Designing a minibinder against an SCP2 domain

A methionine near the start of a short helix marks the binding site on this target, an SCP2 domain-containing protein from Saprospirales. Its flexible, nonpolar side chain lies next to a second methionine, with a valine and a leucine about a turn farther along. The binder facing it is a helical protein of 94 residues. All structures and outcomes here come from a structural model, so they are plausible predictions that no experiment has checked.

The target sequence is: MTTKEVLMNLPKKVSPDAIEGVNTLFHFNLDGDDGENVTVGIKDGVAYSQEGLEGEPTCVVRAKSDNLMKILKGDMNPMMAVLTGKLKISNQGEMLKYAKLFGLM

The starting binder sequence is: EPEAVRTLKRLRRLVRKKGPPNPLIDSVFDILAHVVAFRRGEKYESEEEYEEEDLAKIDPEKALDVLEEQLDVEVNDPEFKKIFEKFKKAFLNV

This is the structural model for those sequences.
């Protein structure tokens, strides 16, 4: 299962009740400028994922696919990844909130 | 006690005073305390353990740039800025 496939399936993991009234938008840039992009968002309480970049993000996440996969699986500490330059997060508060909603933190 | 350890403790206290605990920022401070101890050949004990290989991979200058960005150091607090500069100098000399 690829990192993109995991991101595309994230909306299936969230409880509709937990996201009622929530609006947020994440851009995931995998493997730099020439790599893939995924949008994961909650629009009027409905979670979705989309290939490519859409809308105005509240948080931008940049990482190589393999590194992000390790983080999503719990095999790499996300702040260790940030400190070693393997992960960039533009909005920590939004990332913390989003990760909690998907049970990742 | 080493200057890097002393200044890191002070930064941690100042961040805590500004708002509720942020587990991401707490994780950064914990990792940096482990890095300082690792580079001095000492042990630092906390609830988290980190692989020595990972601690060795941390580029000090890059880590300081990342920390500055993640702490939202644009807060206008002269004491914070002063202590942060002292920490940066001390950390680079560990």
């Amino acid at each position: 299962m690829t990192t993109k496939e995991v991101l595309m399936n994230l909306p299936k993991k969230v409880s509709p009740d937990a996201i009622e009234g929530v609006n947020t938008l994440f851009h995931f840039n995998l493997d730099g400028d020439d790599g893939e992009n995924v949008t994961v968002g909650i629009k009027d309480g409905v979670a979705y994922s989309q290939e490519g970049l859409e809308g105005e993000p509240t948080c931008v996440v940049r990482a190589k696919s393999d590194n992000l996969m390790k983080i999503l699986k719990g095999d790499m500490n996300p702040m260790m990844a940030v400190l070693t330059g393997k992960l960039k997060i533009s909005n920590q508060g939004e990332m913390l909130k989003y990760a909690k909603l998907f049970g990742l933190m | 006690e080493p200057e890097a350890v002393r200044t890191l403790k002070r930064l941690r206290r100042l961040v805590r005073k500004k708002g509720p605990p942020n587990p991401l920022i707490d994780s950064v401070f914990d990792i940096l305390a482990h890095v300082v101890a690792f580079r001095r050949g000492e042990k630092y004990e906390s609830e988290e353990e980190y692989e020595e290989e990972d601690l060795a991979k941390i580029d000090p200058e890059k880590a300081l740039d990342v920390l500055e960005e993640q702490l939202d150091v644009e807060v206008n607090d002269p004491e914070f800025k002063k202590i942060f500069e002292k920490f940066k100098k001390a950390f680079l000399n560990v």

Each candidate is made from the best design so far and compared with it, and mutations are always in the binder. The first is Ile25Tyr, in helix 2, where the isoleucine has no steady contact with the target. Predicted binding is essentially unchanged. The tyrosine finds no lasting partner either, and the starting design stays.

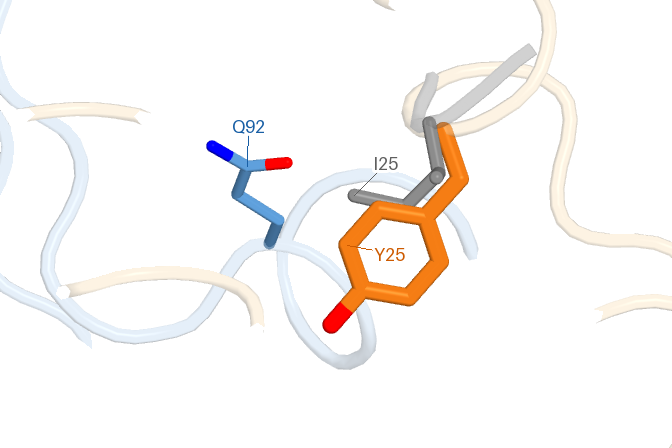
Ile25Tyr near target Gln92, with the old side chain in gray, the new one in orange and the target residue in blue. These views use one predicted model apiece and draw its polar contacts as dashes; some don't hold up in repeat predictions, and the text doesn't count them.

Lys89Glu reverses a charge in helix 5, at a lysine that does not engage the target. The calculation has no real preference, and the lysine is kept. The glutamate also stays out of contact, which probably explains the indifference.

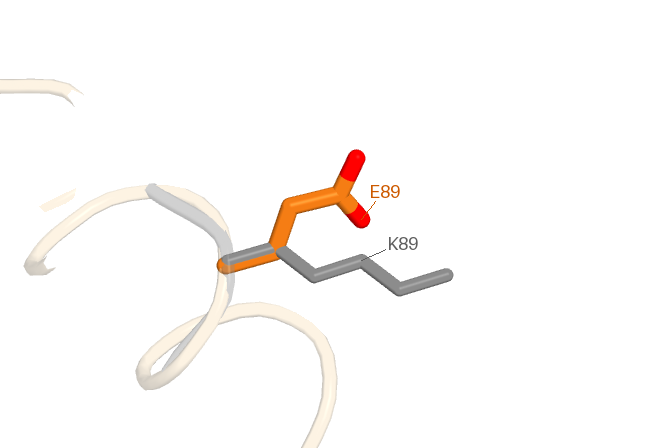
Lys89Glu, with the old binder laid onto the new pose and no target residue near enough to draw.

The next candidate pairs Asn22Tyr with Ser27Leu. Binder Asn22, in a loop, grazes target Leu96, while Ser27 in helix 2 rests against target Met79. Predicted binding is reduced, and the pair is dropped. The model cannot place this binder with confidence. Both side chains grow, so crowding is possible, but neither can be singled out.

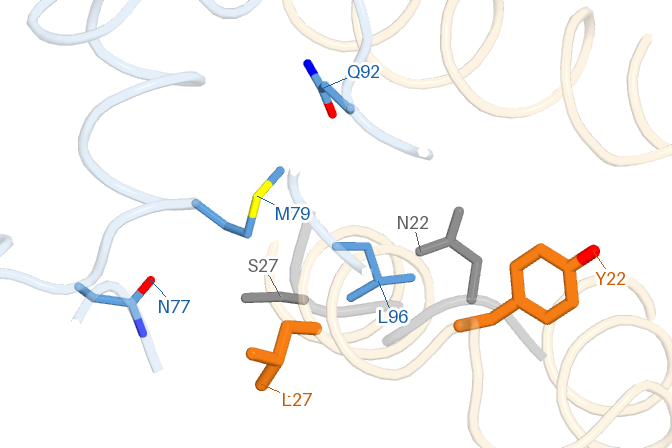
Asn22Tyr and Ser27Leu with target Asn77, Met79, Gln92 and Leu96.

Tyr50Glu and Asp54Leu replace a loop residue and a helix 3 residue that both lie against target Met80. The calculation strongly disfavors this candidate, and no reliable arrangement of the complex emerges. Aromatic rings pair well with methionine, so trading one for a carboxylate may be costly, although the leucine could also contribute.

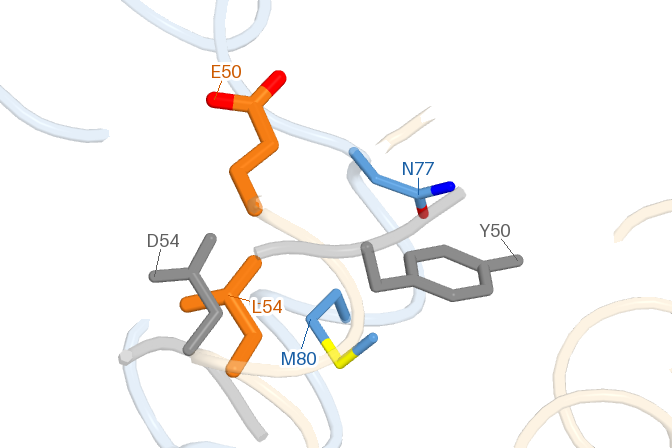
Tyr50Glu and Asp54Leu beside target Asn77 and Met80.

Ile31Gln alters a helix 2 residue that touches target Met79, Met80 and Leu83. Predicted binding is greatly reduced, so the isoleucine stays. The binder's placement becomes uncertain. A likely reason is that an amide buried among these nonpolar side chains would give up hydrogen bonds to water and get little in return.

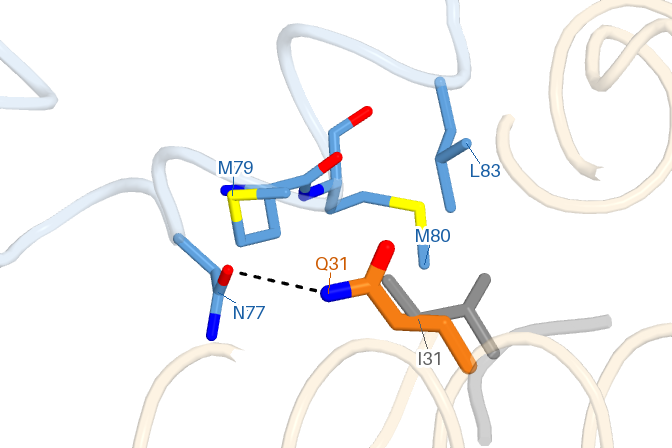
Ile31Gln among target Asn77, Met79, Met80 and Leu83.

Lys62His falls in helix 4, where the lysine makes no persistent contact with the target. Predicted binding is greatly improved, and this candidate becomes the best design so far. The histidine forms a hydrogen bond to the backbone of target Val82 and lies against target Leu83. Its ring probably suits the spot because it offers both a polar nitrogen and a flat packing surface, with less flexibility to lose than lysine.

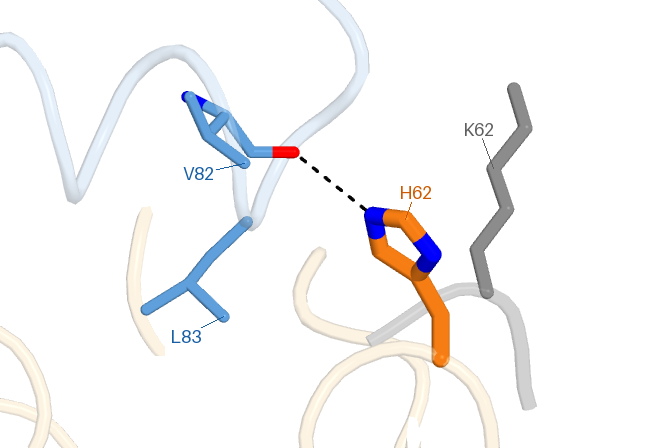
Lys62His next to target Val82 and Leu83.

One position along, Ala63Leu enlarges an alanine that only brushes target Leu83. This mutation is strongly disfavored by the calculation and is discarded. The leucine does pack against Leu83, but binder His62 loses its hydrogen bond, binder Val66 leaves target Val82, and binder Asp54 leaves target Met80. The extra bulk seems to wedge the surfaces apart, gaining a local contact at the expense of those around it.

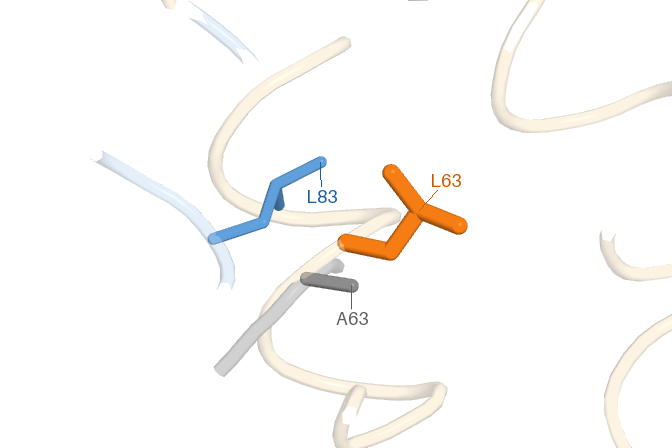
Ala63Leu facing target Leu83.

Tyr50Met comes with Val66Ile. The tyrosine sits on target Met80, and the valine, in helix 4, meets target Val82 and Leu83. Together they sharply reduce predicted binding and are not kept. Both new residues retain those partners, but contacts shift elsewhere. Binder Glu48 gains a hydrogen bond to target Asn77, binder Asp54 moves from target Met80 to Thr84, and binder Pro23 and Leu24 lose target Leu96 and Gln92, respectively. Either mutation might be nudging the binder into a poorer fit.

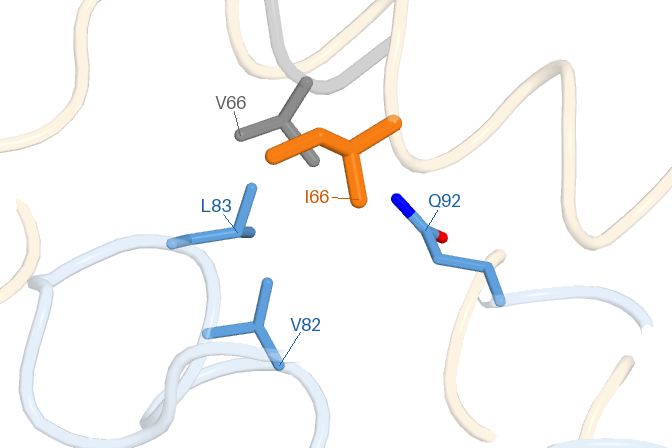
Val66Ile with target Val82, Leu83 and Gln92.

Val28Ala shortens a helix 2 residue touching target Met79, while Ile58Met changes a loop residue touching target Met80 and Leu83. The calculation disfavors the pair, which is set aside. Both positions keep their partners, and binder Asp54 even gains a salt bridge to target Lys86. The contacts alone do not explain this result.

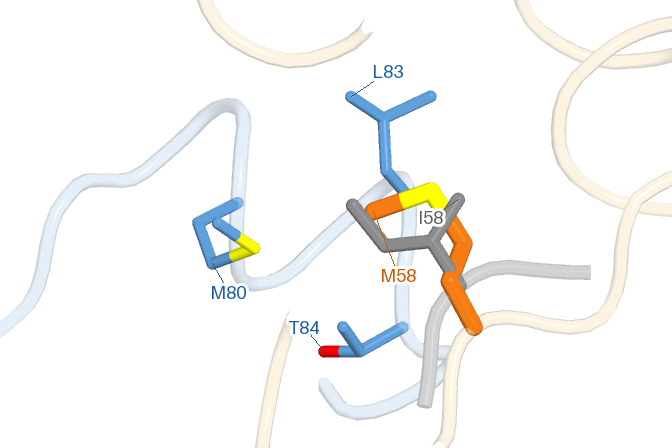
Ile58Met near target Met80, Leu83 and Thr84.

Asp54Ser and Lys57Ile remove two charges from helix 3. The aspartate leans on target Met80, and the lysine just reaches target Thr84. Predicted binding is much reduced, and neither is carried forward. Without a trustworthy model of the complex, the cause is unclear. Poorer local packing or a less stable helix are both possible.

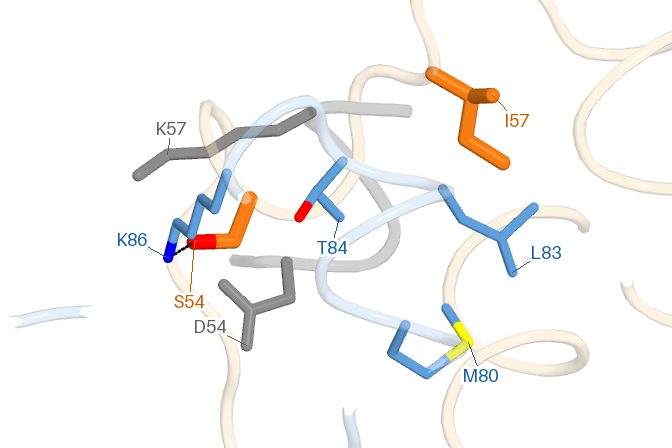
Asp54Ser and Lys57Ile with target Met80, Leu83, Thr84 and Lys86.

Ser27Gly is combined with Ile31Leu. In the best design so far, the serine hydrogen-bonds to target Asn77 and touches Met79, while the isoleucine contacts target Met79, Met80 and Leu83. The result is a large reduction in predicted binding, with no dependable placement of the binder. Glycine removes the hydroxyl and tends to loosen helices, and leucine branches differently from isoleucine. Either could be responsible.

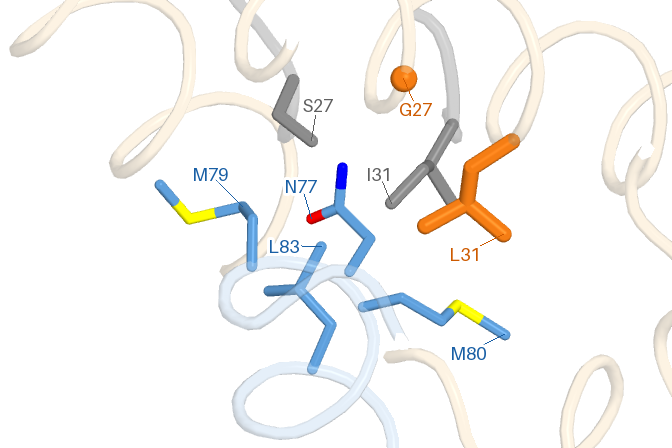
Ser27Gly and Ile31Leu beside target Asn77, Met79, Met80 and Leu83.

Glu74Val in helix 4 and Phe80Arg in helix 5 change two binder residues that lack any steady target contact. Predicted binding is improved, and both join His62 in the best design so far. The valine only skims target Leu96, and the arginine stays out of contact. Elsewhere, binder Asn22 gains a hydrogen bond to the backbone of target Leu96, binder Ile25 now meets that leucine in place of Pro23, and binder Leu24 exchanges target Gln92 for Met95. Binder Ser27 loses its hydrogen bond to target Asn77. The benefit may come indirectly, through a reseating of the start of helix 2, and cannot be assigned to one mutation.

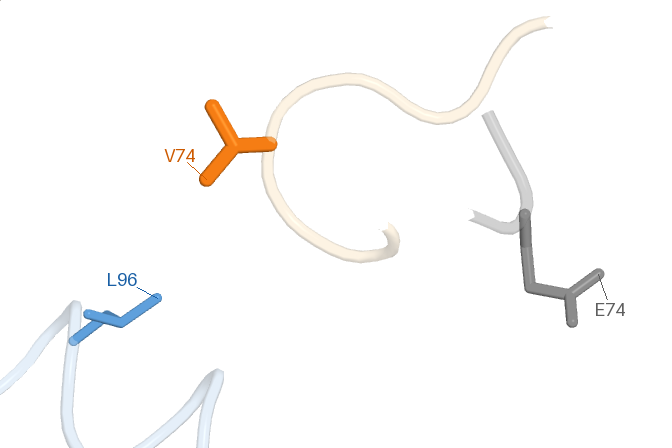
Glu74Val near target Leu96, with the old binder laid onto the new pose.

Leu24Phe changes a helix 2 leucine nestled among target Pro78, Met79, Met95, Leu96 and Met105. It is disfavored by the calculation, so the leucine remains. The ring keeps all these neighbors and also reaches target Ala99 and Leu104. Touching more residues need not mean fitting better, and the rigid ring may be awkward in this hollow.

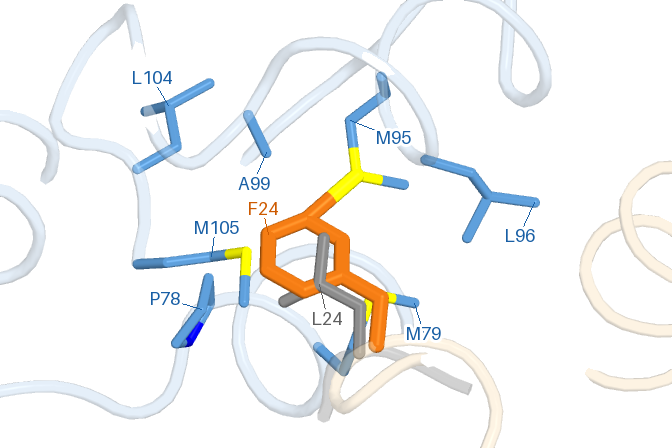
Leu24Phe among target Pro78, Met79, Met95, Leu96, Ala99, Leu104 and Met105.

Ile31Glu returns to the isoleucine against target Met79, Met80 and Leu83. Predicted binding is severely reduced, and the mutation is rejected. As with glutamine, the model finds no convincing complex. Burying a charge is generally even harder than burying an amide, and both results suggest that this patch needs a nonpolar partner.

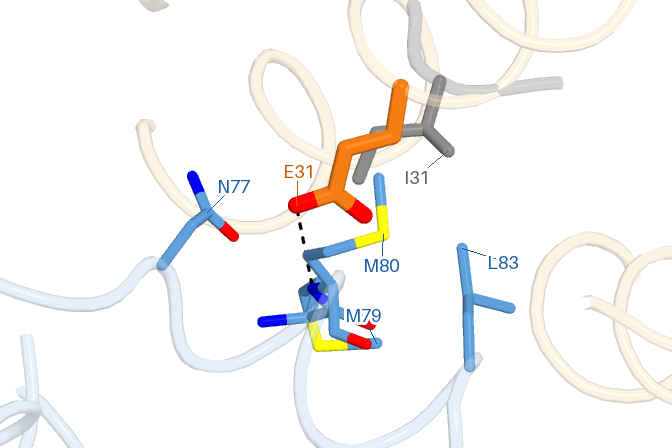
Ile31Glu with target Asn77, Met79, Met80 and Leu83.

Tyr50Met is now paired with Glu69Ile. The tyrosine contacts target Met80, while the glutamate, in helix 4, lies against target Gln92 and hydrogen-bonds to its backbone. Predicted binding is about the same, and the pair is not adopted. The methionine still meets Met80, and the isoleucine touches Gln92 without the hydrogen bond. Binder Glu48 gains a hydrogen bond to target Asn77, while binder Val66 and Gln70 lose packing against target Val82 and Gln92, respectively. Methionine at binder position 50 is thus tolerable in this setting. That casts suspicion on Val66Ile in the earlier pair, though the backgrounds differ and neither mutation is tested alone.

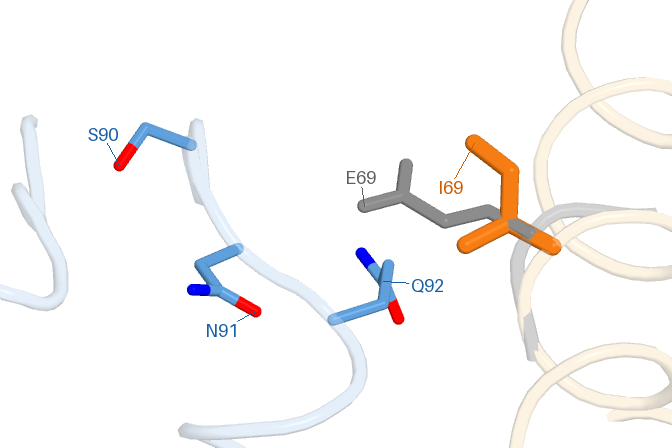
Glu69Ile beside target Ser90, Asn91 and Gln92.

Asp54Thr and Lys57Leu revisit helix 3, where the aspartate touches target Met80 and the lysine sits near the like charge of target Lys86. The calculation finds little difference, so the best design so far stands. The threonine keeps the Met80 contact, and the leucine lightly touches target Thr84. Removing the apparent repulsion brings no net gain in this pair. Neither charge seems essential, so the earlier result with serine and isoleucine may reflect side-chain shape or the different background.

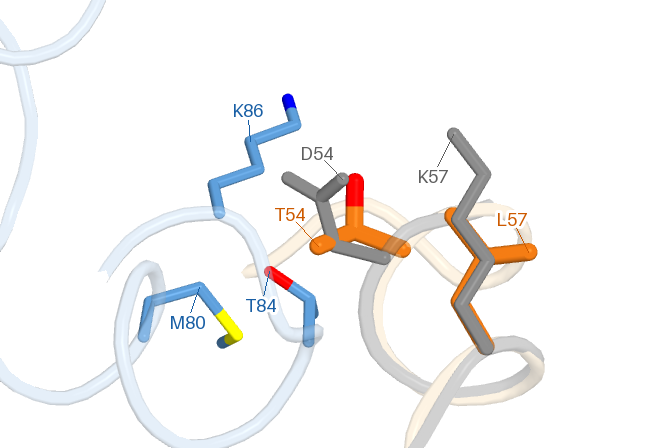
Asp54Thr and Lys57Leu with target Met80, Thr84 and Lys86.

The best design overall carries Lys62His, Glu74Val and Phe80Arg. Its predicted binding is greatly improved over the start, and its interface is modelled with confidence.

Its sequence is: EPEAVRTLKRLRRLVRKKGPPNPLIDSVFDILAHVVAFRRGEKYESEEEYEEEDLAKIDPEHALDVLEEQLDVVVNDPERKKIFEKFKKAFLNV

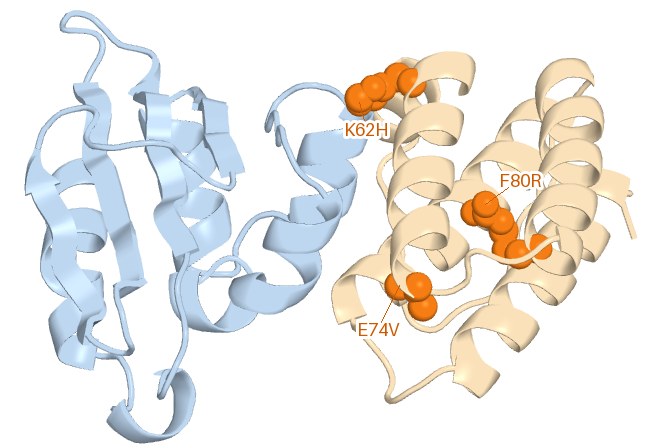
The whole final complex, with the target in pale blue, the binder in pale orange and the side chains that differ from the start as orange spheres.

The predictions favor a closely fitted nonpolar surface over target Met79, Met80 and Leu83. Binder Ile31 lies at its center, supported by Val28, Ile58, Val66 and a tyrosine, or perhaps methionine, at position 50. At the edge, they favor histidine at binder position 62, which packs and hydrogen-bonds to the target backbone, with a small alanine beside it. Toward target Met95 and Leu96, they prefer leucine to phenylalanine at binder position 24, and the favored design keeps small polar residues at 22 and 27. Binder Val74 and Arg80 are favored as a pair.

The predictions argue against a polar or charged residue at binder position 31 and against extra bulk at 24 or 63. They also suggest caution with seemingly conservative swaps at 28, 31, 58 and 66, although that evidence comes only from paired mutations. On this target, the calculation appears to reward side chains that fit without disturbing their neighbors.